Mutating an antibody Fv against the TNase-like domain of TUDOR 1

The starting design is an antibody Fv modelled against the TNase-like domain of ribonuclease TUDOR 1 from Arabidopsis thaliana. VL lies across the target's strands and a neighboring helix, VH meets the adjoining loops, and the CDR3 loops of both chains converge on an arginine in a target loop.

Target sequence: RRIPAVVEYVLSGHRFKLYIPKITCSIAFSFSGVRCPGRGEPYSEEAISVMRRRIMQRDVEIEVETVDRTGTFLGSMWESRTNVATVLLEAGLAKMQTSFGADRIAEAHLLEQAERSAKNQKLKIWEN

Starting design: VH: QITLKESGPTLVKPTQTLTLTCTFSGFSLSTDGVAVSWIRQPPGKALEWLASINWSDEKSYNPSLKSRLTVTKDTSKNQVVLTMTNMDPVDTATYYCARFDEDILDYWGQGTLVTVSS VL: DIQMTQSPSSLSTSVGDRVTITCRASQDVYARLAWYQQKPGKAPKLLIYDADSLKSGVASRFSGSGSGTDFTFTISSLQPEDVATYFCQQLESSLLTFGQGTKLEIK

The predicted pose of the binder on its target:
């Protein structure tokens, strides 16, 4: 179910290039239902930096939940058994997309808890 | 079908203010991760990014031109407006608007040539 | 500022030949690099994004490779309709910058 991968590049806080050893190819990958600030928004560069330090060139595990029209795989990612999206959400560096549908996301309740924690503490994206 | 089109004056005198409008269709600037950018190309020279405005109304500007540039949007009209003050003959260029989607400039307008001369 | 330097500045070759254009960034841009085609009198057209990802609808003879500071754009077998100027662009910094372009012609 979970697939070993190597994070080749962090392209944004929520977009990555992954190498999949089992099939010997690279894929475009993004978090399902979790989005970091885009170019020009506050905290965009910090979200990228946190992810580059945490996961770039590291072994991770992914679960593919869907594929979009452009061929980007959408899913969830774990590094050292930690759901990586929770790191961003707890820090106030990402938001959940309510329109995506929680039933389509692995461990959605953990992600919701992480986001709620950041909101309650008014961290980063939630400071106002 | 995604399209963008630039409109505005094609001739401007030195010191005047240039106002260009980008009118687009096939997408909305209310969509997460979407922005519109202005890029110019002087005749025979490299493209130069000027400004962007995104779905959440965050604006960004080329630092070397920031004091001269203003970008605004009207999401209900699918328009983005660029204003550039104190035009000079060196600002003669083709001005493009383009869509930014997840850090990719994937659709461009055909451009409008703006000539700055007395 | 991240400077993008392309080489060669112009290139003339034959239909069917392999074409290689290089782009060097003054700082690490990881894989946040795009390639564009611009035909005379036309707007740029995106061909390659994220260094090596082919945009949907773009012919498979176009490809990109590289990471960090050194990038390569390749046309595997040149076609007559590929006459254009080609640009690279980095998207790592908030200040977007473009290469000066490579003009490709057919002998």
């Amino acid at each position: 179910r979970r697939i070993p991968a190597v994070v080749e590049y962090v392209l944004s806080g929520h977009r990555f290039k992954l190498y999949i050893p089992k099939i010997t190819c690279s894929i475009a990958f993004s978090f399902s239902g979790v989005r970091c600030p885009g170019r020009g928004e506050p905290y965009s560069e910090e979200a990228i930096s946190v992810m580059r330090r945490r996961i770039m060139q590291r072994d991770v595990e992914i679960e593919v939940e869907t594929v979009d029209r452009t061929g980007t795989f959408l899913g969830s990612m774990w590094e050292s058994r930690t759901n990586v999206a929770t790191v961003l959400l707890e820090a106030g560096l990402a938001k959940m997309q309510t329109s995506f549908g929680a039933d389509r996301i692995a461990e959605a309740h953990l992600l919701e808890q992480a986001e709620r924690s950041a909101k309650n503490q008014k961290l980063k994206i939630w400071e106002n | 079908q995604i399209t963008l089109k630039e409109s505005g004056p094609t001739l401007v005198k030195p010191t005047q203010t240039l106002t260009l409008t980008c009118t687009f269709s096939g997408f909305s600037l209310s969509t997460d991760g979407v922005a519109v950018s202005w890029i110019r190309q002087p005749p025979g020279k490299a493209l130069e990014w000027l400004a962007s405005i995104n779905w959440s109304d965050e604006k960004s500007y080329n630092p070397s031109l920031k004091s001269r540039l203003t970008v605004t949007k009207d999401t209900s009209k699918n328009q983005v407006v660029l204003t550039m003050t104190n035009m000079d003959p060196v600002d003669t260029a083709t001005y493009y608007c383009a869509r930014f989607d997840e850090d990719i400039l994937d659709y461009w307008g055909q451009g409008t040539l703006v000539t700055v001369s007395s | 500022d991240i400077q993008m330097t392309q080489s060669p500045s112009s290139l003339s070759t034959s239909v069917g030949d392999r074409v290689t254009i290089t782009c060097r960034a003054s700082q690490d841009v990881y894989a946040r690099l795009a390639w564009y085609q611009q035909k005379p009198g036309k707007a740029p057209k995106l061909l390659i994004y994220d260094a090596d990802s082919l945009k949907s609808g773009v012919a498979s003879r176009f490809s990109g490779s590289g990471s960090g500071t050194d990038f390569t754009f390749t046309i595997s077998s040149l076609q007559p309709e590929d006459v254009a100027t080609y640009f690279c662009q980095q998207l790592e910094s908030s200040l977007l910058t473009f290469g000066q372009g490579t003009k490709l012609e057919i002998k």

Residues are numbered sequentially along each chain. In CDR-H3, VH Asp103 forms a salt bridge with target Arg39 and VH Phe100 rests against it, while VH Glu102 engages target His14 and Arg35. CDR-H2 gathers around target Glu41. VL Asp50, Asp52 and Glu92 pair with target Arg15, Lys17 and Arg52, respectively, and CDR-L1 lies over target Tyr9, Leu11 and Met56.

All structures and binding effects here are computed rather than measured. Each candidate carries one mutation and is compared with its parent, the best design up to that point.

The first candidate, VH D103Y, is predicted to be strongly deleterious. The parent's aspartate pairs with target Arg39, whereas with tyrosine the Fv finds no reliable placement. Tyrosine removes the negative charge and adds a bulky ring, and either change could upset the fit beside the arginine. The starting design remains the parent.

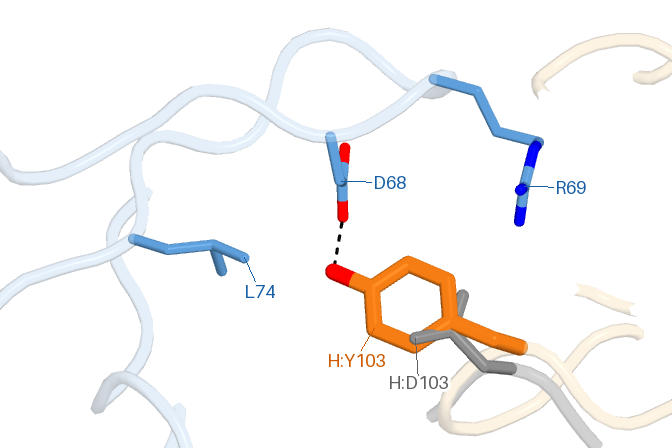
VH D103Y, with the parent overlaid on the new pose, showing the old side chain in gray, the new one in orange and target Asp68, Arg69 and Leu74 in blue. These views use one predicted model apiece and draw its polar contacts as dashes; only those that persist from model to model count as bonds in the text.

With VL R32M, predicted affinity is essentially unchanged. This CDR-L1 arginine donates a hydrogen bond to the backbone of target Leu11, but sits near the like charges of target Arg39 and Arg52. Methionine gives up both the bond and the charge and simply lies against Leu11, while several VH contacts rearrange. Relief from repulsion may offset the lost bond. The mutation is not kept.

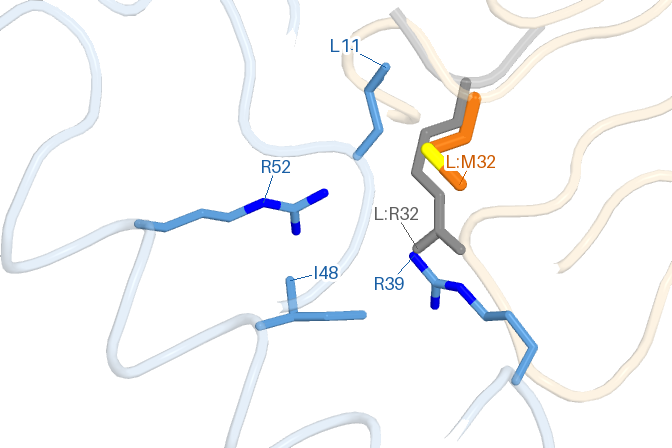
VL R32M among target Leu11, Arg39, Ile48 and Arg52.

In CDR-H2, VH E58Y is computed to be favorable. The original glutamate presses against target Glu41, placing one acid beside another. Tyrosine spreads over target Gly40, Glu41 and Pro42 and hydrogen-bonds to the Gly40 backbone. A neutral, flat ring plausibly suits this loop, where glycine exposes the main chain and proline offers nonpolar surface. Nearby, VH Trp55 shifts its packing from target Glu41 to Arg35, and VH Asp32 gains a hydrogen bond to target Gln97. This candidate becomes the parent.

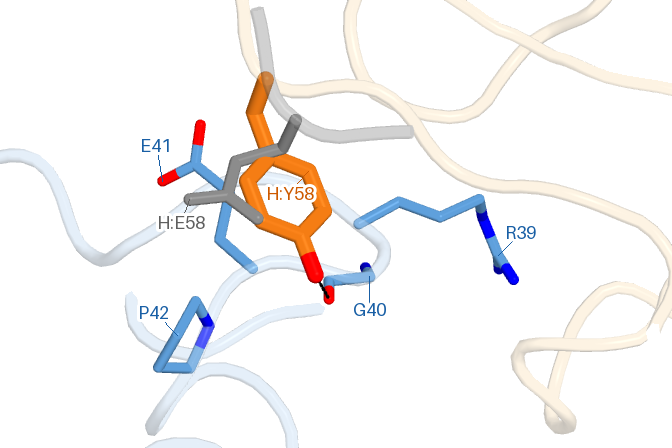
VH E58Y beside target Arg39, Gly40, Glu41 and Pro42.

When VL S94W is introduced, predicted affinity falls sharply. The CDR-L3 serine only grazes target Arg39 and Glu45. With tryptophan, the Fv adopts a different pose, and the new ring lies against target Arg69. A lightly engaged residue does not necessarily have free space around it, and the indole probably cannot fit the original arrangement. Serine stays.

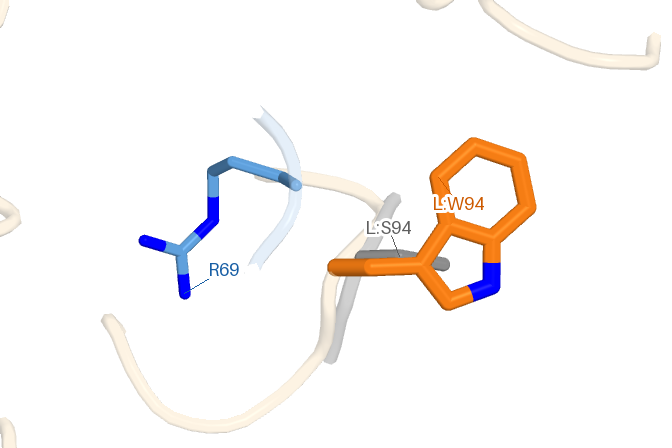
VL S94W near target Arg69, with the parent superimposed on the new pose.

The next candidate, VH E102Y, is computed to be highly unfavorable. In the parent, the glutamate forms a hydrogen bond with target His14 and a salt bridge with Arg35, and its backbone bonds to target Arg15. The tyrosine variant yields no dependable pose. A phenol is presumably a poor substitute for a carboxylate in this basic patch, and the mutation is discarded.

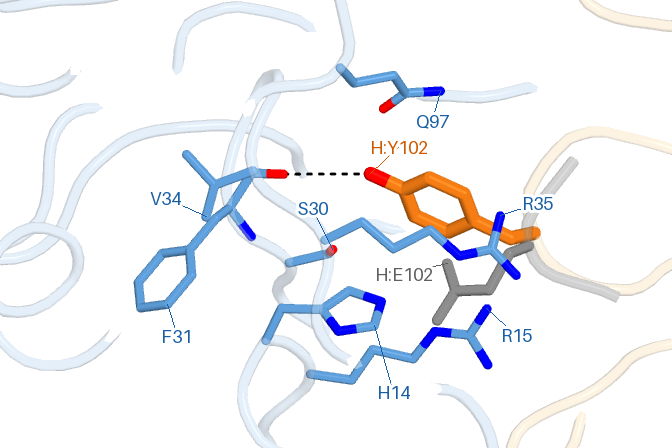
VH E102Y with the parent overlaid on the new pose, among target residues including His14, Arg15, Arg35 and Gln97.

VL L91W is predicted to be severely deleterious. This CDR-L3 leucine hydrogen-bonds to target Arg39 through its backbone, which tryptophan could in principle also do, yet the variant cannot be placed with confidence. The larger side chain may distort the loop or crowd its neighbors, but there are no trustworthy new contacts to confirm this. Leucine is retained.

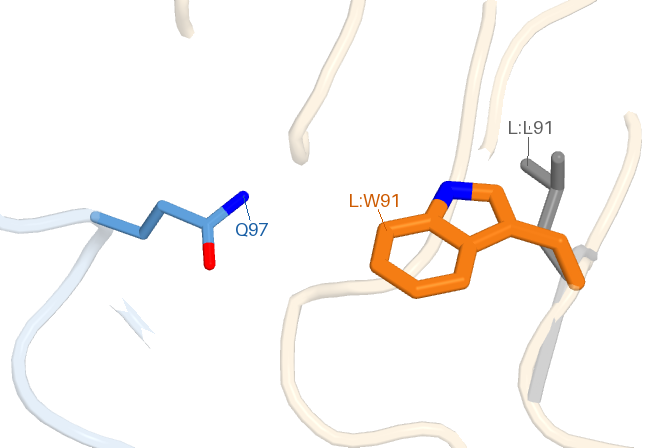
VL L91W and target Gln97, with the parent laid over the new pose.

For VH D103Q, predicted affinity falls steeply. The salt bridge to target Arg39 disappears, and the Fv moves to a pose in which glutamine merely brushes target Asp68 and Leu74. Glutamine is polar and much smaller than tyrosine, so aromatic bulk alone cannot explain this position's sensitivity. Aspartate's charge, its short reach or both seem to matter, and it stays in place.

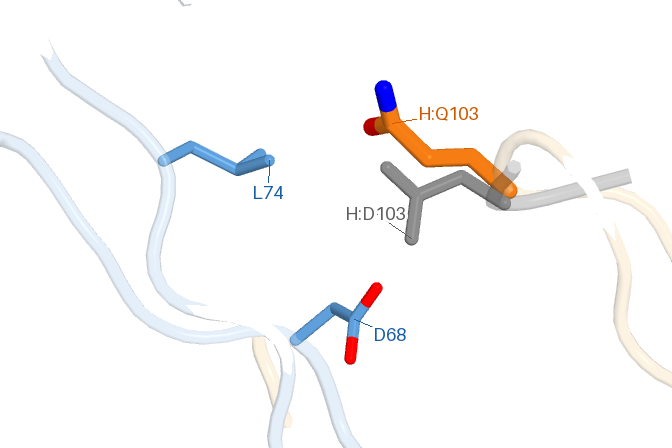
VH D103Q near target Asp68 and Leu74, with the parent superimposed on the new pose.

VH E102D, which shortens the side chain by one methylene group, is computed to be strongly unfavorable. Aspartate still pairs with target Arg35 and also forms a salt bridge with Arg15, but the hydrogen bond to target His14 and the backbone bond to Arg15 are gone. VH Asp32 and Trp55 also lose their packing against target Arg35. Charge alone thus appears insufficient, and glutamate's length probably lets the surrounding contacts form together. The parent is unchanged.

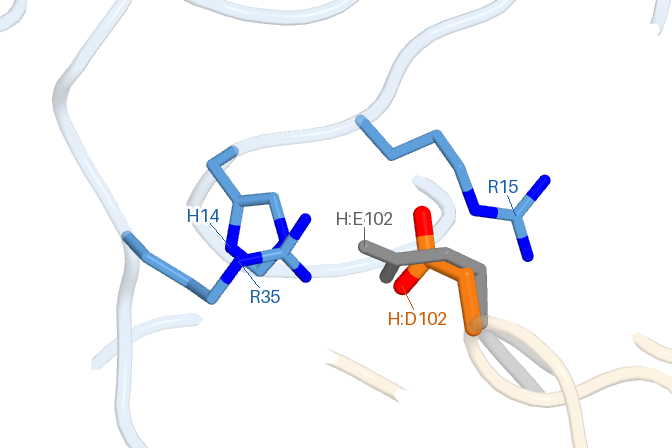
VH E102D with target His14, Arg15 and Arg35.

The candidate bearing VH D103W is predicted to be highly deleterious. It removes the acidic partner of target Arg39 and gives no convincing pose. Tyrosine, glutamine and tryptophan are all neutral and all larger than aspartate, so together they suggest a preference for a compact acid without separating size from charge. The mutation is dropped.

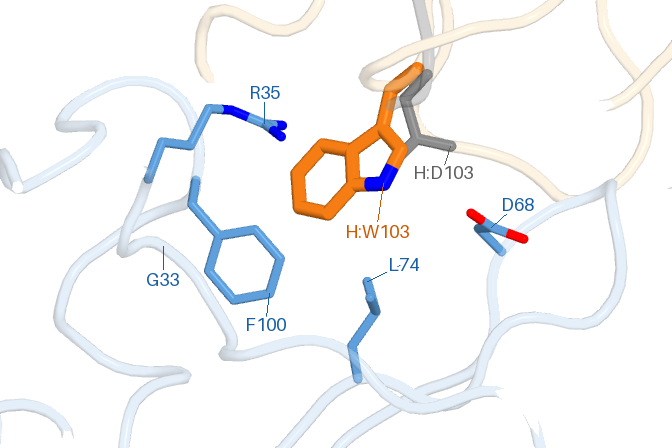
VH D103W with the parent overlaid on the new pose, showing target Gly33, Arg35, Asp68, Leu74 and Phe100.

VL R32K is predicted to be neutral. Like the parent's arginine, lysine lies against target Leu11, bonds to its backbone and stays close to the positive charges of target Arg39 and Arg52. Elsewhere, VH Asp32 gains a salt bridge to target Arg35 while some aromatic packing is lost. Since arginine, lysine and methionine fare alike, a long, flexible side chain that reaches Leu11 may suffice. Arginine is kept.

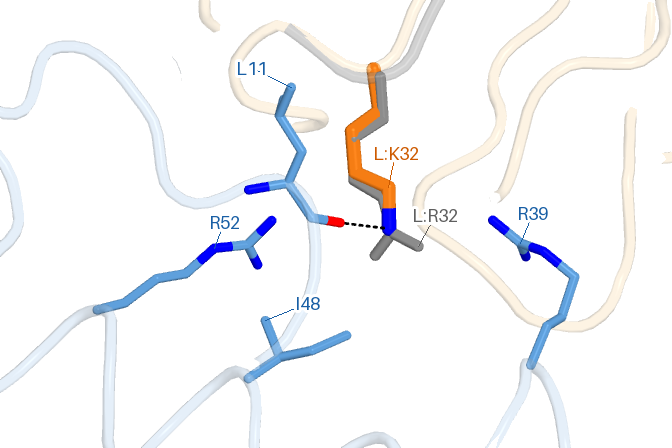
VL R32K beside target Leu11, Arg39, Ile48 and Arg52.

With VH Y58N, predicted affinity falls a long way. Asparagine still touches target Glu41, but loses the tyrosine's coverage of Gly40 and Pro42 and its bond to the Gly40 backbone. VH Asp32 and Trp55 no longer pack against target Arg35. Because a small neutral residue does not stand in for tyrosine, the earlier benefit probably owes more to the ring than to mere removal of an acid. Tyrosine remains.

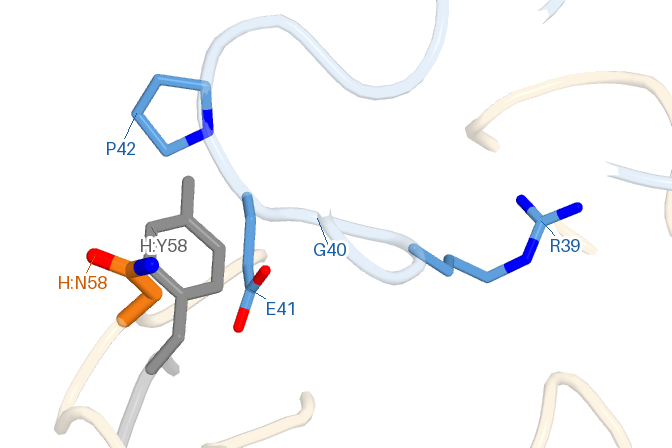
VH Y58N along target Arg39, Gly40, Glu41 and Pro42.

In CDR-H3, VH F100M is computed to be slightly favorable. Methionine lies against target Arg39, as phenylalanine does. The differences appear in its neighbors, with VH Glu102 now packing against target Arg15 and VH Asp103 against Arg39. A flexible side chain may let the loop settle closer than a rigid ring allows, although so small a gain supports only a tentative reading. The mutation is carried forward.

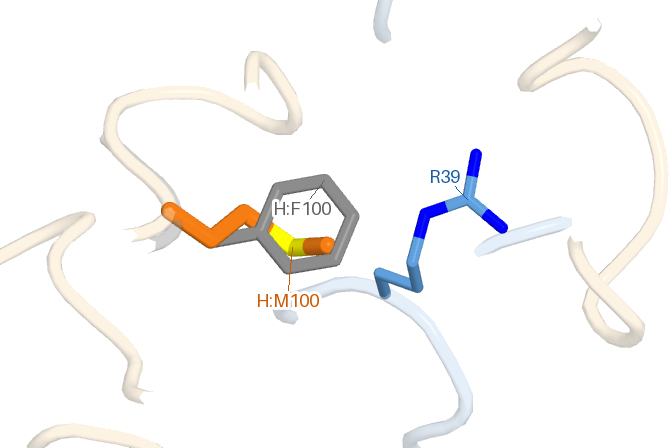
VH F100M next to target Arg39.

VH I104F leaves predicted affinity about where it was. Isoleucine makes only glancing contact with target Arg15, and phenylalanine finds no consistent partner. The packing of VH Asp103 against target Arg39 and a hydrogen bond from VL Ser67 to target Tyr9 are lost at little apparent cost. Added nonpolar surface seems to offer nothing where it does not meet the target, and the mutation is set aside.

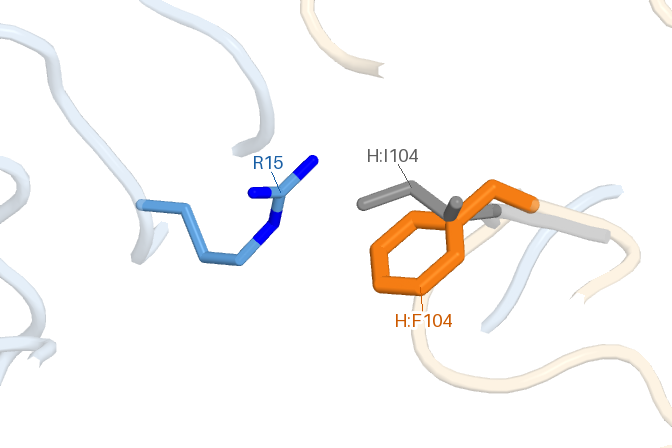
VH I104F and target Arg15.

VL L96G is predicted to be beneficial. The CDR-L3 leucine presses against target Arg39, whereas glycine scarcely reaches it. The gains arise in CDR-H3, where VH Asp103 adds packing against target Gly38 and a hydrogen bond from its own backbone to Arg39, and VH Glu102 adds a salt bridge to target Arg15. Some contacts lapse, including the hydrogen bonds of VH Ser56 to target Glu41 and VH Tyr58 to target Gly40. Removing the leucine side chain may give the target loop room to seat against CDR-H3. This candidate becomes the parent.

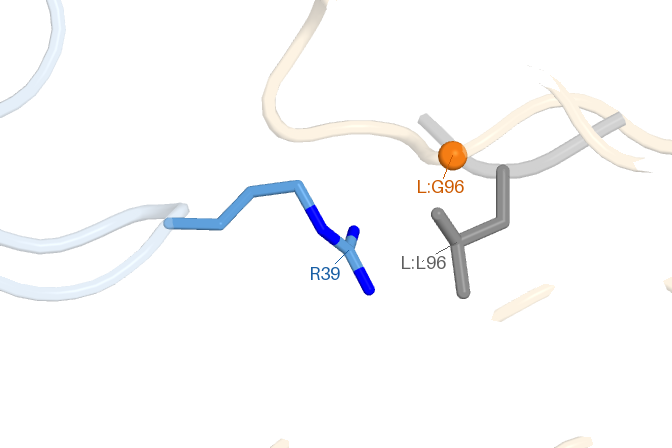
VL L96G beside target Arg39.

VL S93W is computed to be very unfavorable. In the parent, this serine only skims target Arg39 and Glu45. The tryptophan variant sits in another pose, with its ring in marginal contact with target Arg69. As at VL positions 91 and 94, the likely difficulty is too much bulk close to the target loop. The mutation is not adopted.

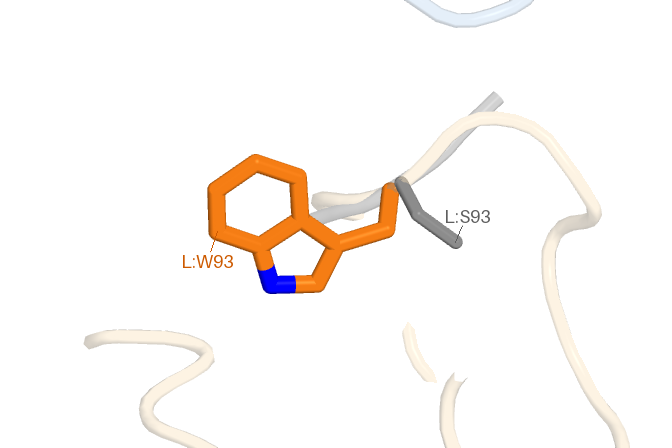
VL S93W, with the parent superimposed on the new pose.

The best design of the series combines VH E58Y, VH F100M and VL L96G. Its predicted affinity is far above that of the starting design, and its interface is modelled with confidence.

Final design: VH: QITLKESGPTLVKPTQTLTLTCTFSGFSLSTDGVAVSWIRQPPGKALEWLASINWSDYKSYNPSLKSRLTVTKDTSKNQVVLTMTNMDPVDTATYYCARMDEDILDYWGQGTLVTVSS VL: DIQMTQSPSSLSTSVGDRVTITCRASQDVYARLAWYQQKPGKAPKLLIYDADSLKSGVASRFSGSGSGTDFTFTISSLQPEDVATYFCQQLESSLGTFGQGTKLEIK

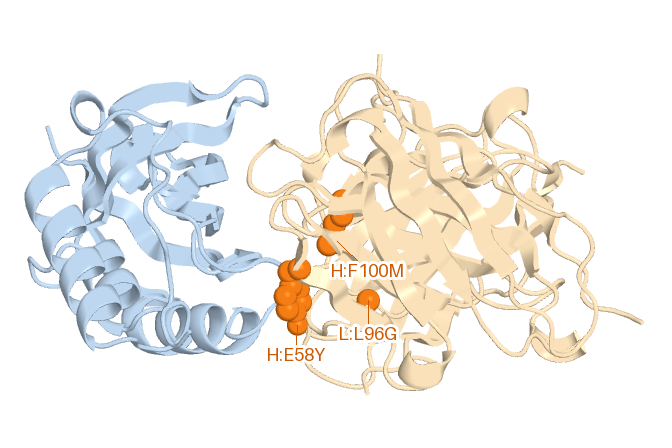
The whole final complex, with the target in pale blue, the Fv in pale orange and the side chains that differ from the start as orange spheres.

Against this target, the predictions favor precisely placed acids in CDR-H3. VH position 102 calls for glutamate, which reaches target His14, Arg15 and Arg35. VH position 103 calls for aspartate, which in the final model fits against target Gly38 and Arg39 through packing and hydrogen bonds rather than its initial salt bridge. Around these, the preferred residues are tyrosine at VH 58 to cover target Glu41 and Pro42, glycine at VL 96 and, by a small margin, methionine at VH 100.

The rest of the modelled interface lies largely on VL, where Tyr30 covers target Tyr9, Arg52 and Met56, and VL Asp50, Asp52 and Glu92 keep their salt bridges, although none of these was varied. VL position 32 accepts arginine, lysine or methionine beside target Leu11. The predictions argue against shortening VH Glu102, exchanging either CDR-H3 acid at the interface for a larger neutral residue, giving up the ring at VH 58, or placing tryptophan at VL 91, 93 or 94. Overall, they favor a binder that complements the target's positive charges while leaving room for its Arg39 loop.